# Editing a nanobody against a helix-hairpin-helix protein

The target was the helix-hairpin-helix domain-containing protein from Usitatibacter palustris.

Target sequence: MDETPKELFMRTLKVEPSIAGELEAAGFTCLDEVAYVPQDELLEVANVPEAQLLELRRMARIYLLSAESGDSSGMPDV

Starting nanobody, numbered sequentially along the chain: QVQLVESGGGLVQAGDSLRLSCAASGRTSGLLAMAWFRQAPGKEREFVAAIYLRTGSTYYADSVRGRFTISKDNAKNTVNLRMNSLKSEDTAIYYCAARQRVRGYGRYDENAYDYWGQGTQVTVSS

The predicted pose of the binder on its target:
């Protein structure tokens, strides 16, 4: 694995370097952690609004599900 | 409130394979990841492998990559470490560990892990 956590978050979560840097500084190393750590720990990330952190969690979960299956055909938009 | 119990350790010859298992019980639904660490005599405990329980993503120390495989069995709440091509350098007490939180520590750091088993001895003779 050659990609740093900051680089990973910028690429997959489409966040600016400062927000990706805050995730890395808080010890997050992968999307699994963003997606599934307890919410209170996620919301302790400094200098990122709570609403944005919750959206990053949603994006991480969607990314992980699509990477696992790669197919959502037949489902209407929600 | 999570208990971890390792099994499968023993004495084997160099080149052999061995499979360790770690059974998790208690409040396991909140676990983020499980890992194996090992401690050789006179050395610091070191990271071996980790698996993230919701996704199956796996990570390995360089010294074991390609020889060891970590896996999970969701039906049994167990994590296994299949160790192939064992070397005398692999002799150690192997500990199962589990974490719920990041806590500012990366997955290689033993301080990242909230729960620990008692360890199981693996001895590789030449």
């Amino acid at each position: 694995m050659d990609e740093t956590p900051k680089e990973l978050f910028m690429r997959t979560l489409k966040v600016e370097p400062s927000i990706a840097g805050e995730l890395e500084a808080a010890g997050f190393t992968c999307l699994d952690e963003v997606a599934y750590v307890p919410q209170d720990e996620l919301l302790e990330v400094a200098n990122v609004p709570e609403a944005q952190l919750l959206e990053l969690r949603r994006m991480a979960r969607i990314y992980l599900l699509s990477a696992e299956s790669g197919d959502s055909s037949g489902m209407p938009d929600v | 409130q999570v208990q971890l119990v390792e099994s499968g350790g023993g004495l084997v010859q160099a080149g052999d394979s061995l499979r360790l298992s770690c059974a998790a019980s208690g409040r396991t639904s909140g676990l983020l990841a499980m890992a194996w660490f090992r401690q050789a005599p006179g050395k610091e405990r070191e990271f071996v492998a980790a698996i993230y329980l919701r996704t199956g993503s796996t990570y390995y120390a360089d010294s074991v990559r390609g020889r060891f495989t970590i896996s999970k069995d969701n039906a049994k709440n167990t994590v296994n470490l299949r160790m192939n091509s064992l070397k005398s350098e692999d002799t150690a007490i192997y500990y199962c560990a589990a974490r719920q939180r990041v806590r500012g520590y990366g997955r290689y750091d033993e301080n990242a892990y909230d729960y620990w088993g008692q360890g199981t001895q693996v001895t590789v003779s030449s």

Every structure and outcome here was computed, and none was measured.

## Design 1

We began in the binder's CDR3 with Arg107 to Ile, which underperformed the parent, our starting nanobody, in silico. The arginine had hydrogen-bonded to target Thr29. An isoleucine side chain cannot make that bond, a plausible cost, but the variant could not be placed reliably on the target.

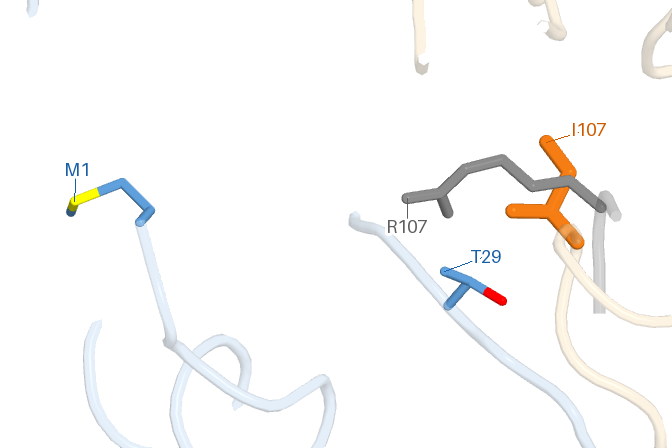
Binder Arg107 to Ile, with the old side chain gray, the new one orange, and target Met1 and Thr29 blue. Here and below, any dashes link polar atoms that lie close in one sampled model; the text follows the consensus of the predictions, so the two can differ.

## Design 2

Gln100 to Arg came together with Arg107 to Ile, and this CDR3 pair underperformed the parent by a wide margin. Gln100 had only grazed target Pro38. Set beside Design 1, the added arginine seemed harmful in this background, although without a trustworthy complex we could not see why.

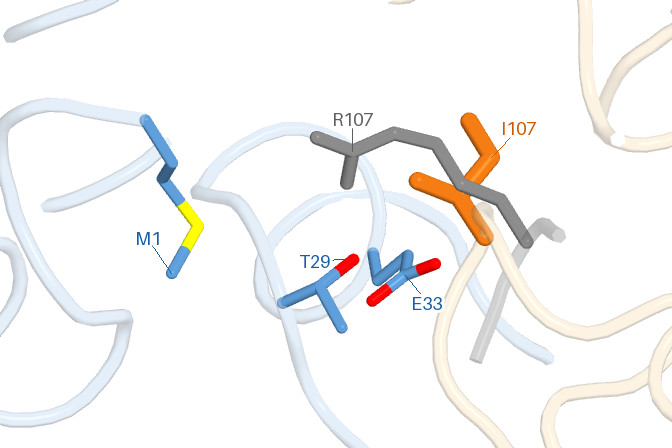
Binder Arg107 to Ile, with target Met1, Thr29 and Glu33.

## Design 3

Arg103 to Ser, also in CDR3, underperformed in silico. Arg103 had bonded to target Glu41 through its backbone, which serine could do in principle. Losing a positive charge near an acidic residue may have mattered, but the variant's binding position was uncertain.

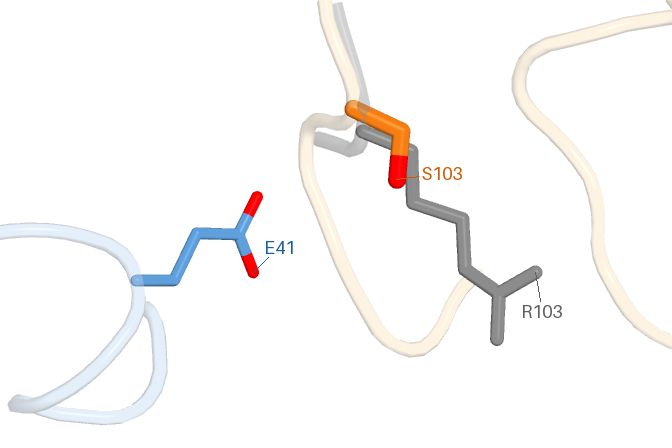
Binder Arg103 to Ser beside target Glu41.

## Design 4

With Thr55 to Met in CDR2 and Val102 to Asp in CDR3, the binder greatly underperformed the parent. Thr55 had hydrogen-bonded to target Asp32, while Val102 had nestled against target Gly27, Phe28 and Glu33. No dependable complex emerged. Either losing the hydroxyl or putting an acid beside Glu33 could have been responsible.

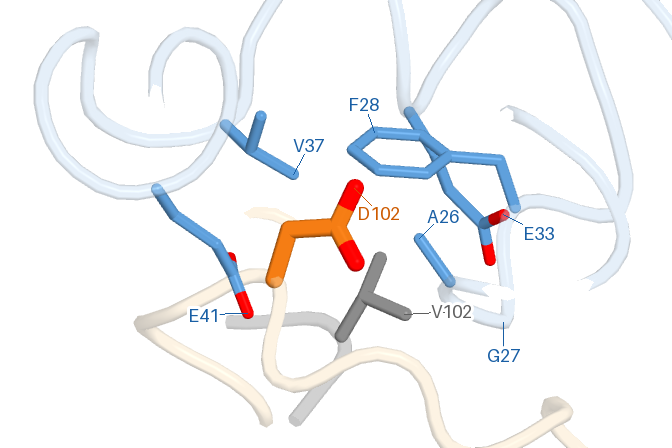
Binder Val102 to Asp, laid onto the parent's pose, among target Gly27, Phe28, Glu33, Val37 and Glu41.

## Design 5

Arg107 to Lys outperformed the parent in silico and was carried forward. Like arginine, lysine hydrogen-bonded to target Thr29, so the contacts did not explain the gain. Perhaps its slimmer tip fitted better while preserving the positive charge.

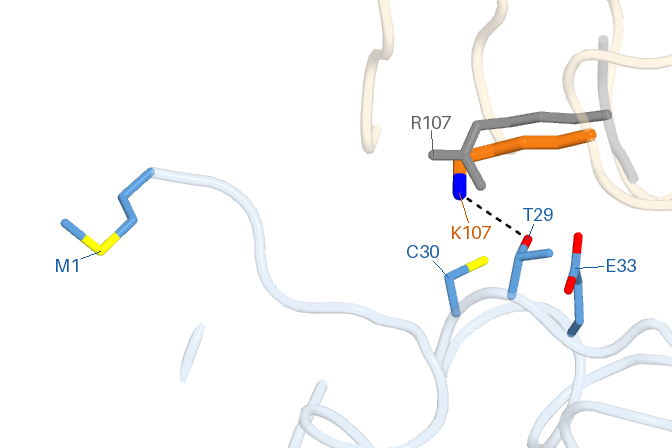
Binder Arg107 to Lys, with target Met1, Thr29, Cys30 and Glu33.

## Design 6

Tyr105 to Gly, in CDR3, underperformed the parent heavily. Both residues merely brushed target Gly27. Nearby, however, binder Gly104 lost its backbone bond to target Ala26, though binder Val102 gained contact with target Glu41. Glycine allows a chain more freedom, so the edit may have loosened the loop.

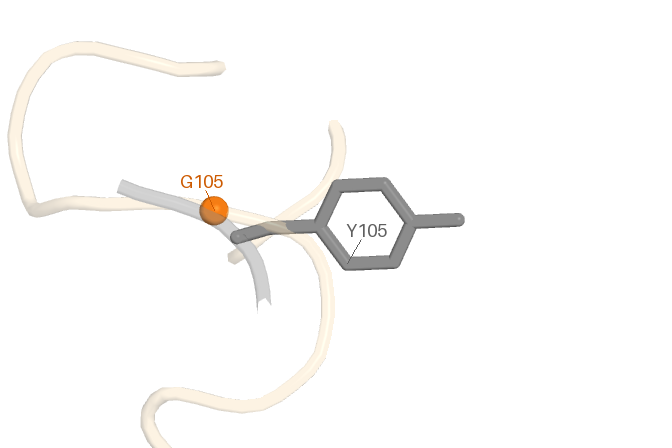
Binder Tyr105 to Gly, with no target residue close enough to draw.

## Design 7

Next came Ser57 to Lys in CDR2 and Arg103 to Lys, which together strongly underperformed in silico. Ser57's hydrogen bond to target Asp32 disappeared, as did Arg103's backbone bond to target Glu41, and the binder shifted. Each lysine only skimmed its acidic neighbour, suggesting that opposite charge was no substitute for bonding geometry.

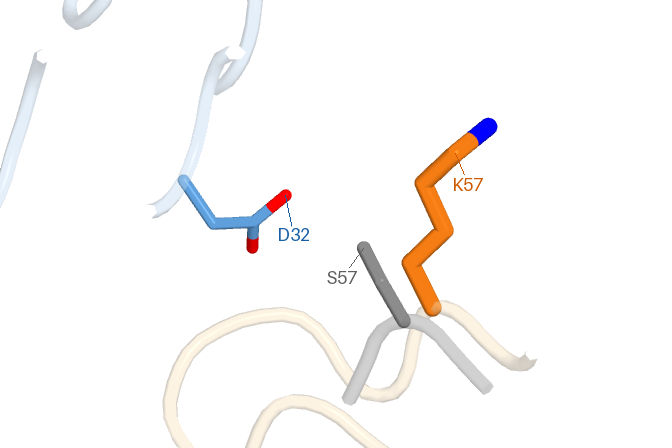
Binder Ser57 to Lys beside target Asp32.

## Design 8

In CDR1, Leu32 to Asp underperformed the parent by a long way. The binder's leucine had rested against target Glu33, Tyr36 and Val37. The variant had no reliable placement, but a carboxylate would probably have sacrificed nonpolar contact with Tyr36 and Val37 while repelling Glu33.

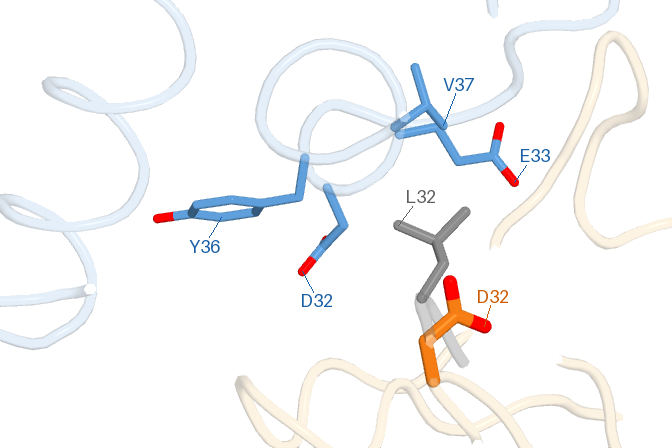
Binder Leu32 to Asp, with the target's Asp32, Glu33, Tyr36 and Val37.

## Design 9

The adjacent CDR3 edits Gly104 to Asp and Tyr105 to Leu greatly underperformed in silico. Yet the backbone bond from position 104 to target Ala26 survived, position 105 still grazed target Gly27, and binder Val102 gained contact with target Val37. The contacts left the result unexplained; added negative charge and loop strain were both possibilities.

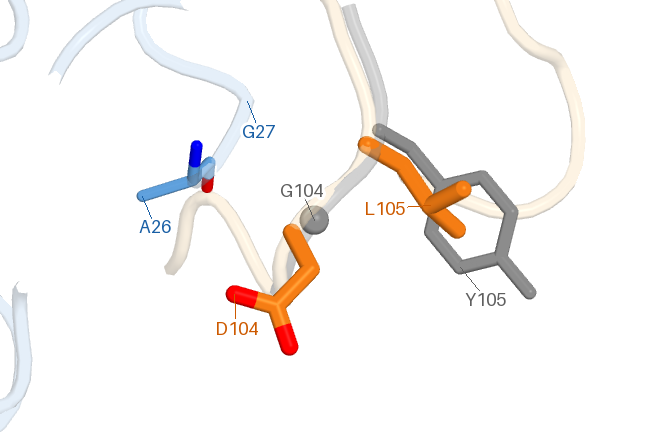
Binder Gly104 to Asp and Tyr105 to Leu, with target Ala26 and Gly27.

## Design 10

Combining Tyr59 to Gln in CDR2 with Arg103 to Ile gave a design that far underperformed the parent. Position 59 lost its faint contact with target Cys30 and Asp32. Ile103 kept the backbone bond to target Glu41 and lay against target Phe28, Glu41 and Glu44, while the binder changed position. The extra packing apparently did not make up for losing the ring, the charge, or both.

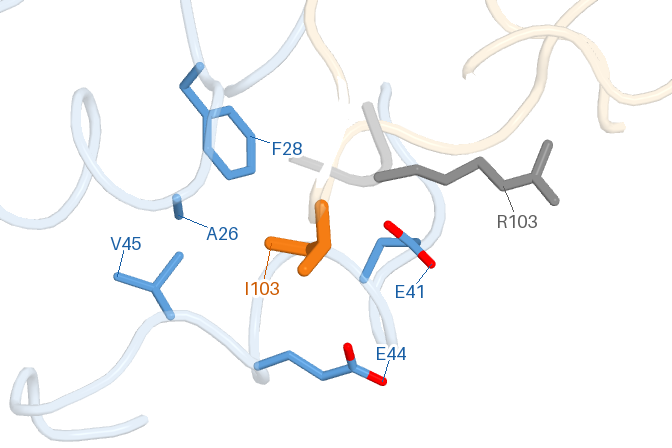
Binder Arg103 to Ile among target Ala26, Phe28, Glu41, Glu44 and Val45.

## Design 11

Leu32 to Thr, paired with Arg54 to His in CDR2, underperformed severely in silico. Both original binder residues had leaned on target Tyr36. Their shorter replacements may have covered that ring less well, though the predicted complex was too uncertain to show it.

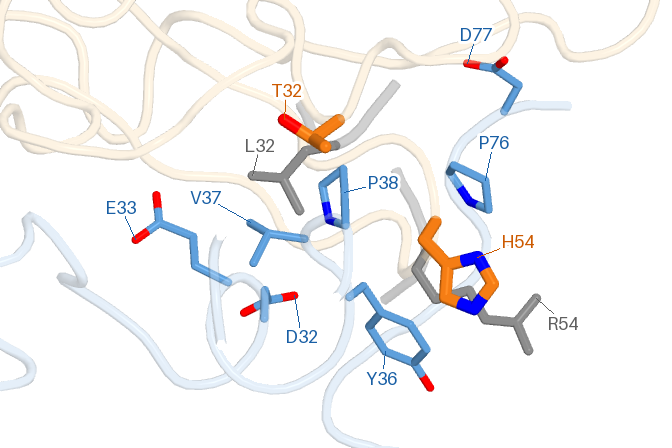
Binder Leu32 to Thr and Arg54 to His, with target residues including Glu33, Tyr36 and Val37.

## Design 12

With Ser57 to Asn and Lys107 to Leu, the binder underperformed the parent by a large margin. Asn57 preserved the hydrogen bond to target Asp32. Leu107 lay against target Thr29 and bonded to it through the backbone, but lysine's side-chain bond and charge were gone. That made position 107 the likelier cause, although the edits were not separated.

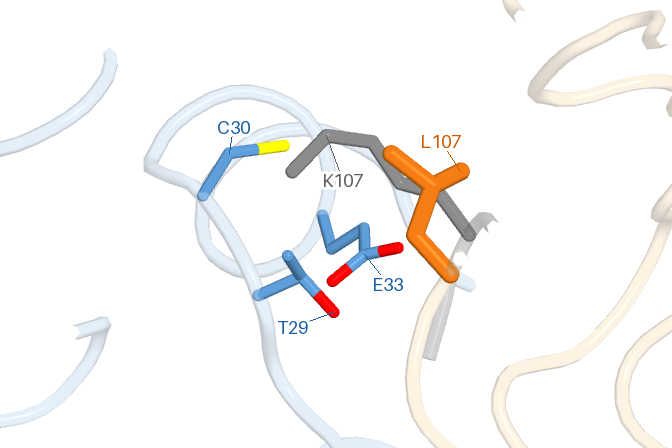
Binder Lys107 to Leu, with target Thr29, Cys30 and Glu33.

## Design 13

Ser57 to Leu and the CDR3 edit Arg101 to Ser together underperformed heavily in silico. Leucine lost the hydrogen bond to target Asp32. Serine gave up arginine's salt bridge to target Asp40 and its close fit against Pro38 and Glu41, and binder Arg103 lost its bond to Glu41 too. Both loops shed polar contacts, so either edit could have contributed.

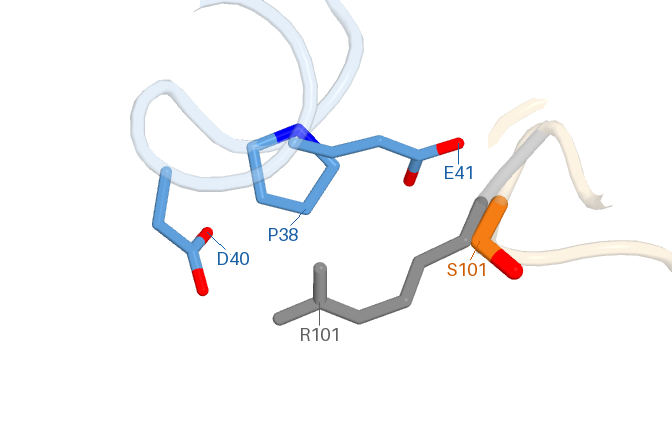
Binder Arg101 to Ser, with target Pro38, Asp40 and Glu41.

## Design 14

Gly106 to Ser, in CDR3, outperformed the parent in silico and joined Lys107 in the new parent. Serine made only glancing contact with target Gly27 and Thr29, just as glycine had. The contacts offered no reason for the gain, though a less flexible residue may have steadied the loop.

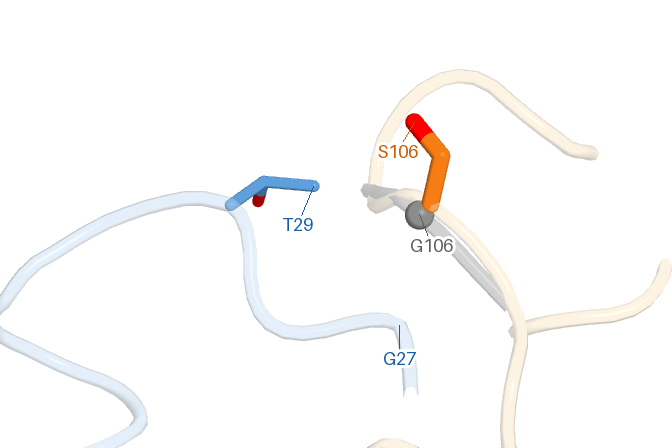
Binder Gly106 to Ser near target Gly27 and Thr29.

## Design 15

The CDR3 pair Arg99 to Gln and Arg103 to Ala greatly underperformed the parent. Arg99's salt bridge to target Glu33 became a hydrogen bond, and position 103 let go of target Glu41. Despite some new contacts elsewhere, binder Tyr52 and Ser57 lost their bonds to target Glu33 and Asp32, respectively. Removing these positive charges seemed to unsettle CDR2 as well.

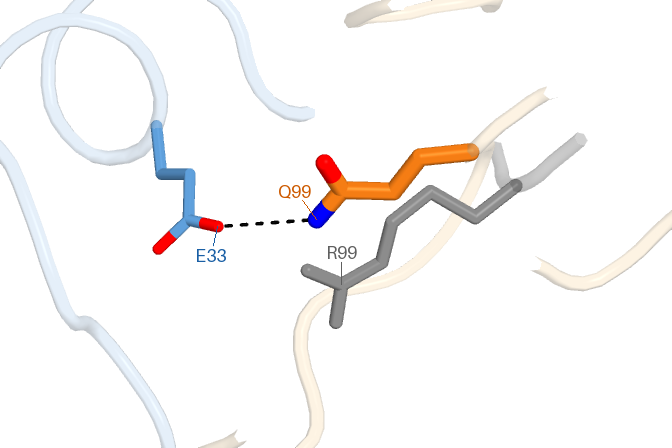
Binder Arg99 to Gln beside target Glu33.

## Design 16

Gly104 to Ser with Lys107 to Ile far underperformed in silico. Position 104 exchanged its bond to target Ala26 for one to the backbone of Ala25. Ile107 sat against target Thr29 but could bond only through its own backbone. Meanwhile, binder Arg101 switched its salt bridge from target Asp40 to Glu41, and binder Leu32 left target Tyr36. The new bonds apparently did not compensate for the old.

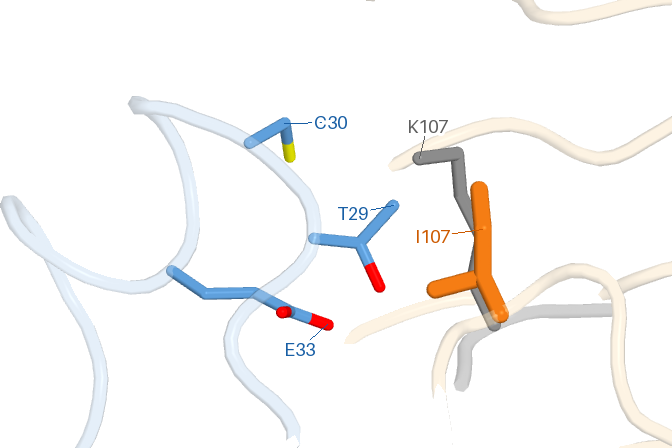
Binder Lys107 to Ile, with target Thr29, Cys30 and Glu33.

## Design 17

Ser57 to Asn came with Gln100 to Arg; the pair outperformed the parent in silico, and both edits were kept. Asn57 retained the hydrogen bond to target Asp32 and added packing there, although a bond that binder Tyr59 made to Asp32 in the parent was lost. Arg100, like glutamine, hardly reached target Pro38.

A closer fit at 57 or extra positive charge at 100 could have helped. Each edit had earlier appeared in an underperforming pair with a nonpolar residue at 107, so context seemed to matter.

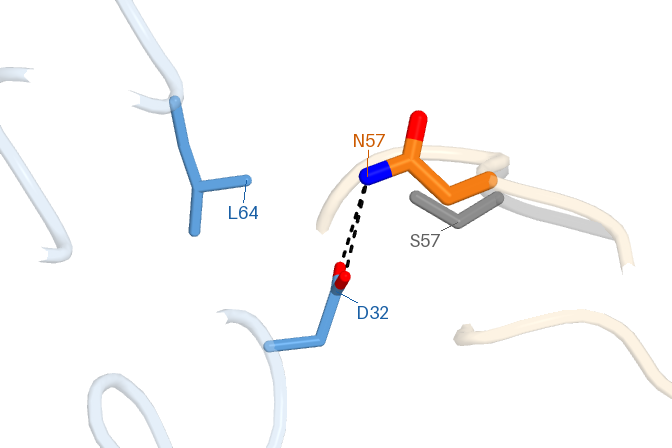
Binder Ser57 to Asn, with target Asp32 and Leu64.

## Design 18

In CDR2, Tyr52 to His strongly underperformed the parent. The tyrosine had stretched across target Cys30, Asp32 and Glu33 and hydrogen-bonded to Glu33. Histidine was probably too short to do both jobs, though no credible binding arrangement was found to check this against.

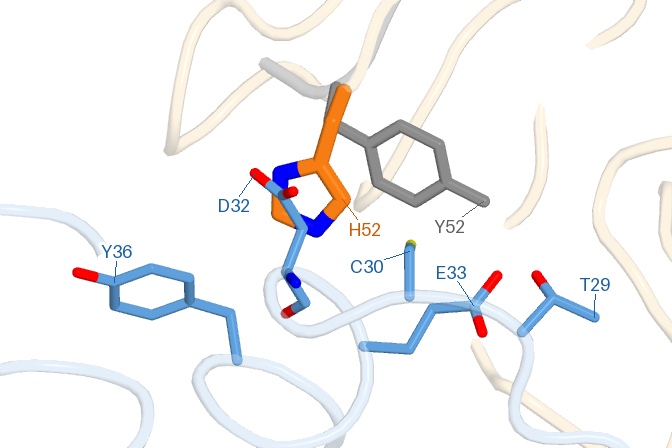
Binder Tyr52 to His, laid onto the parent's pose, with target Thr29, Cys30, Asp32, Glu33 and Tyr36.

## Design 19

Thr58 to Arg and Tyr59 to Arg, both in CDR2, underperformed in silico, leaving the parent in place. Position 58 had no lasting target contact before or after. Arg59 traded tyrosine's contact with target Cys30 for a salt bridge to Asp32 and contact with Asp77, while binder Lys107 lost its bond to the backbone of target Thr29. Even on this acidic surface, a new salt bridge did not guarantee a gain.

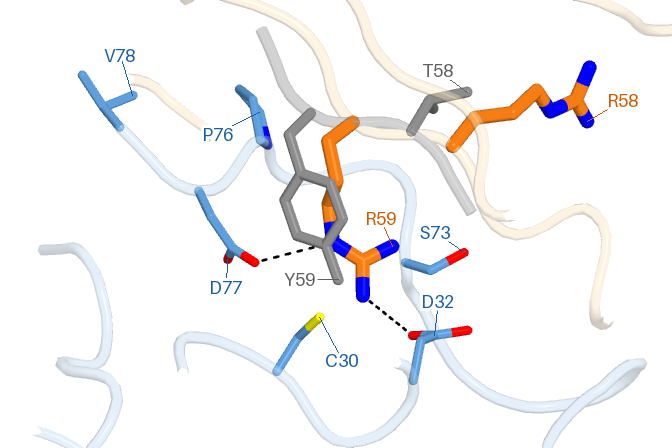
Binder Thr58 to Arg and Tyr59 to Arg, with target residues including Cys30, Asp32 and Asp77.

## What the predictions favored

The best overall was Design 17, carrying Ser57 to Asn, Gln100 to Arg, Gly106 to Ser and Arg107 to Lys. It far outperformed the starting nanobody in silico, and its interface was predicted with confidence.

Its sequence: QVQLVESGGGLVQAGDSLRLSCAASGRTSGLLAMAWFRQAPGKEREFVAAIYLRTGNTYYADSVRGRFTISKDNAKNTVNLRMNSLKSEDTAIYYCAARRRVRGYSKYDENAYDYWGQGTQVTVSS

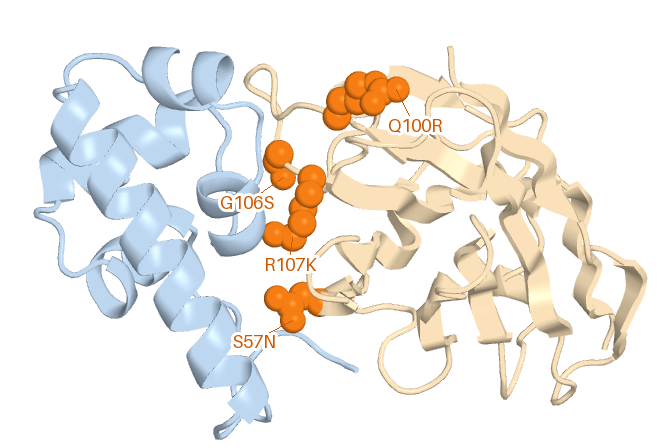
The whole final complex, with the target pale blue, the binder pale orange, and side chains that differ from the start as orange spheres.

So what did this target want? The predictions favored well-placed positive charge in CDR3: Arg99 paired with target Glu33, Arg101 with target Asp40, and Lys107 bonded to target Thr29. In CDR2 they favored compact polar side chains, Thr55 and Asn57, at target Asp32, with Tyr52 reaching target Glu33 and Tyr59 resting on target Cys30.

Packing came from binder Leu32 and Arg54 around target Tyr36, and from binder Val102 against target Phe28. The backbone of binder residues 102 to 104 bonded to target Glu41 and Ala26. Just beyond, tyrosine at 105 and serine at 106 each outperformed glycine despite scant contact, perhaps by holding that backbone in shape.

The predictions disfavored an acid at binder position 32, histidine at 52, serine at 103, glycine at 105 and isoleucine at 107. Paired edits also cautioned, less directly, against acids at 102 and 104, lysine or leucine at 57, and removing Arg99 or Arg101. On the whole, they favored edits that preserved the main hydrogen bonds, the nonpolar contacts and the positive charge of CDR3.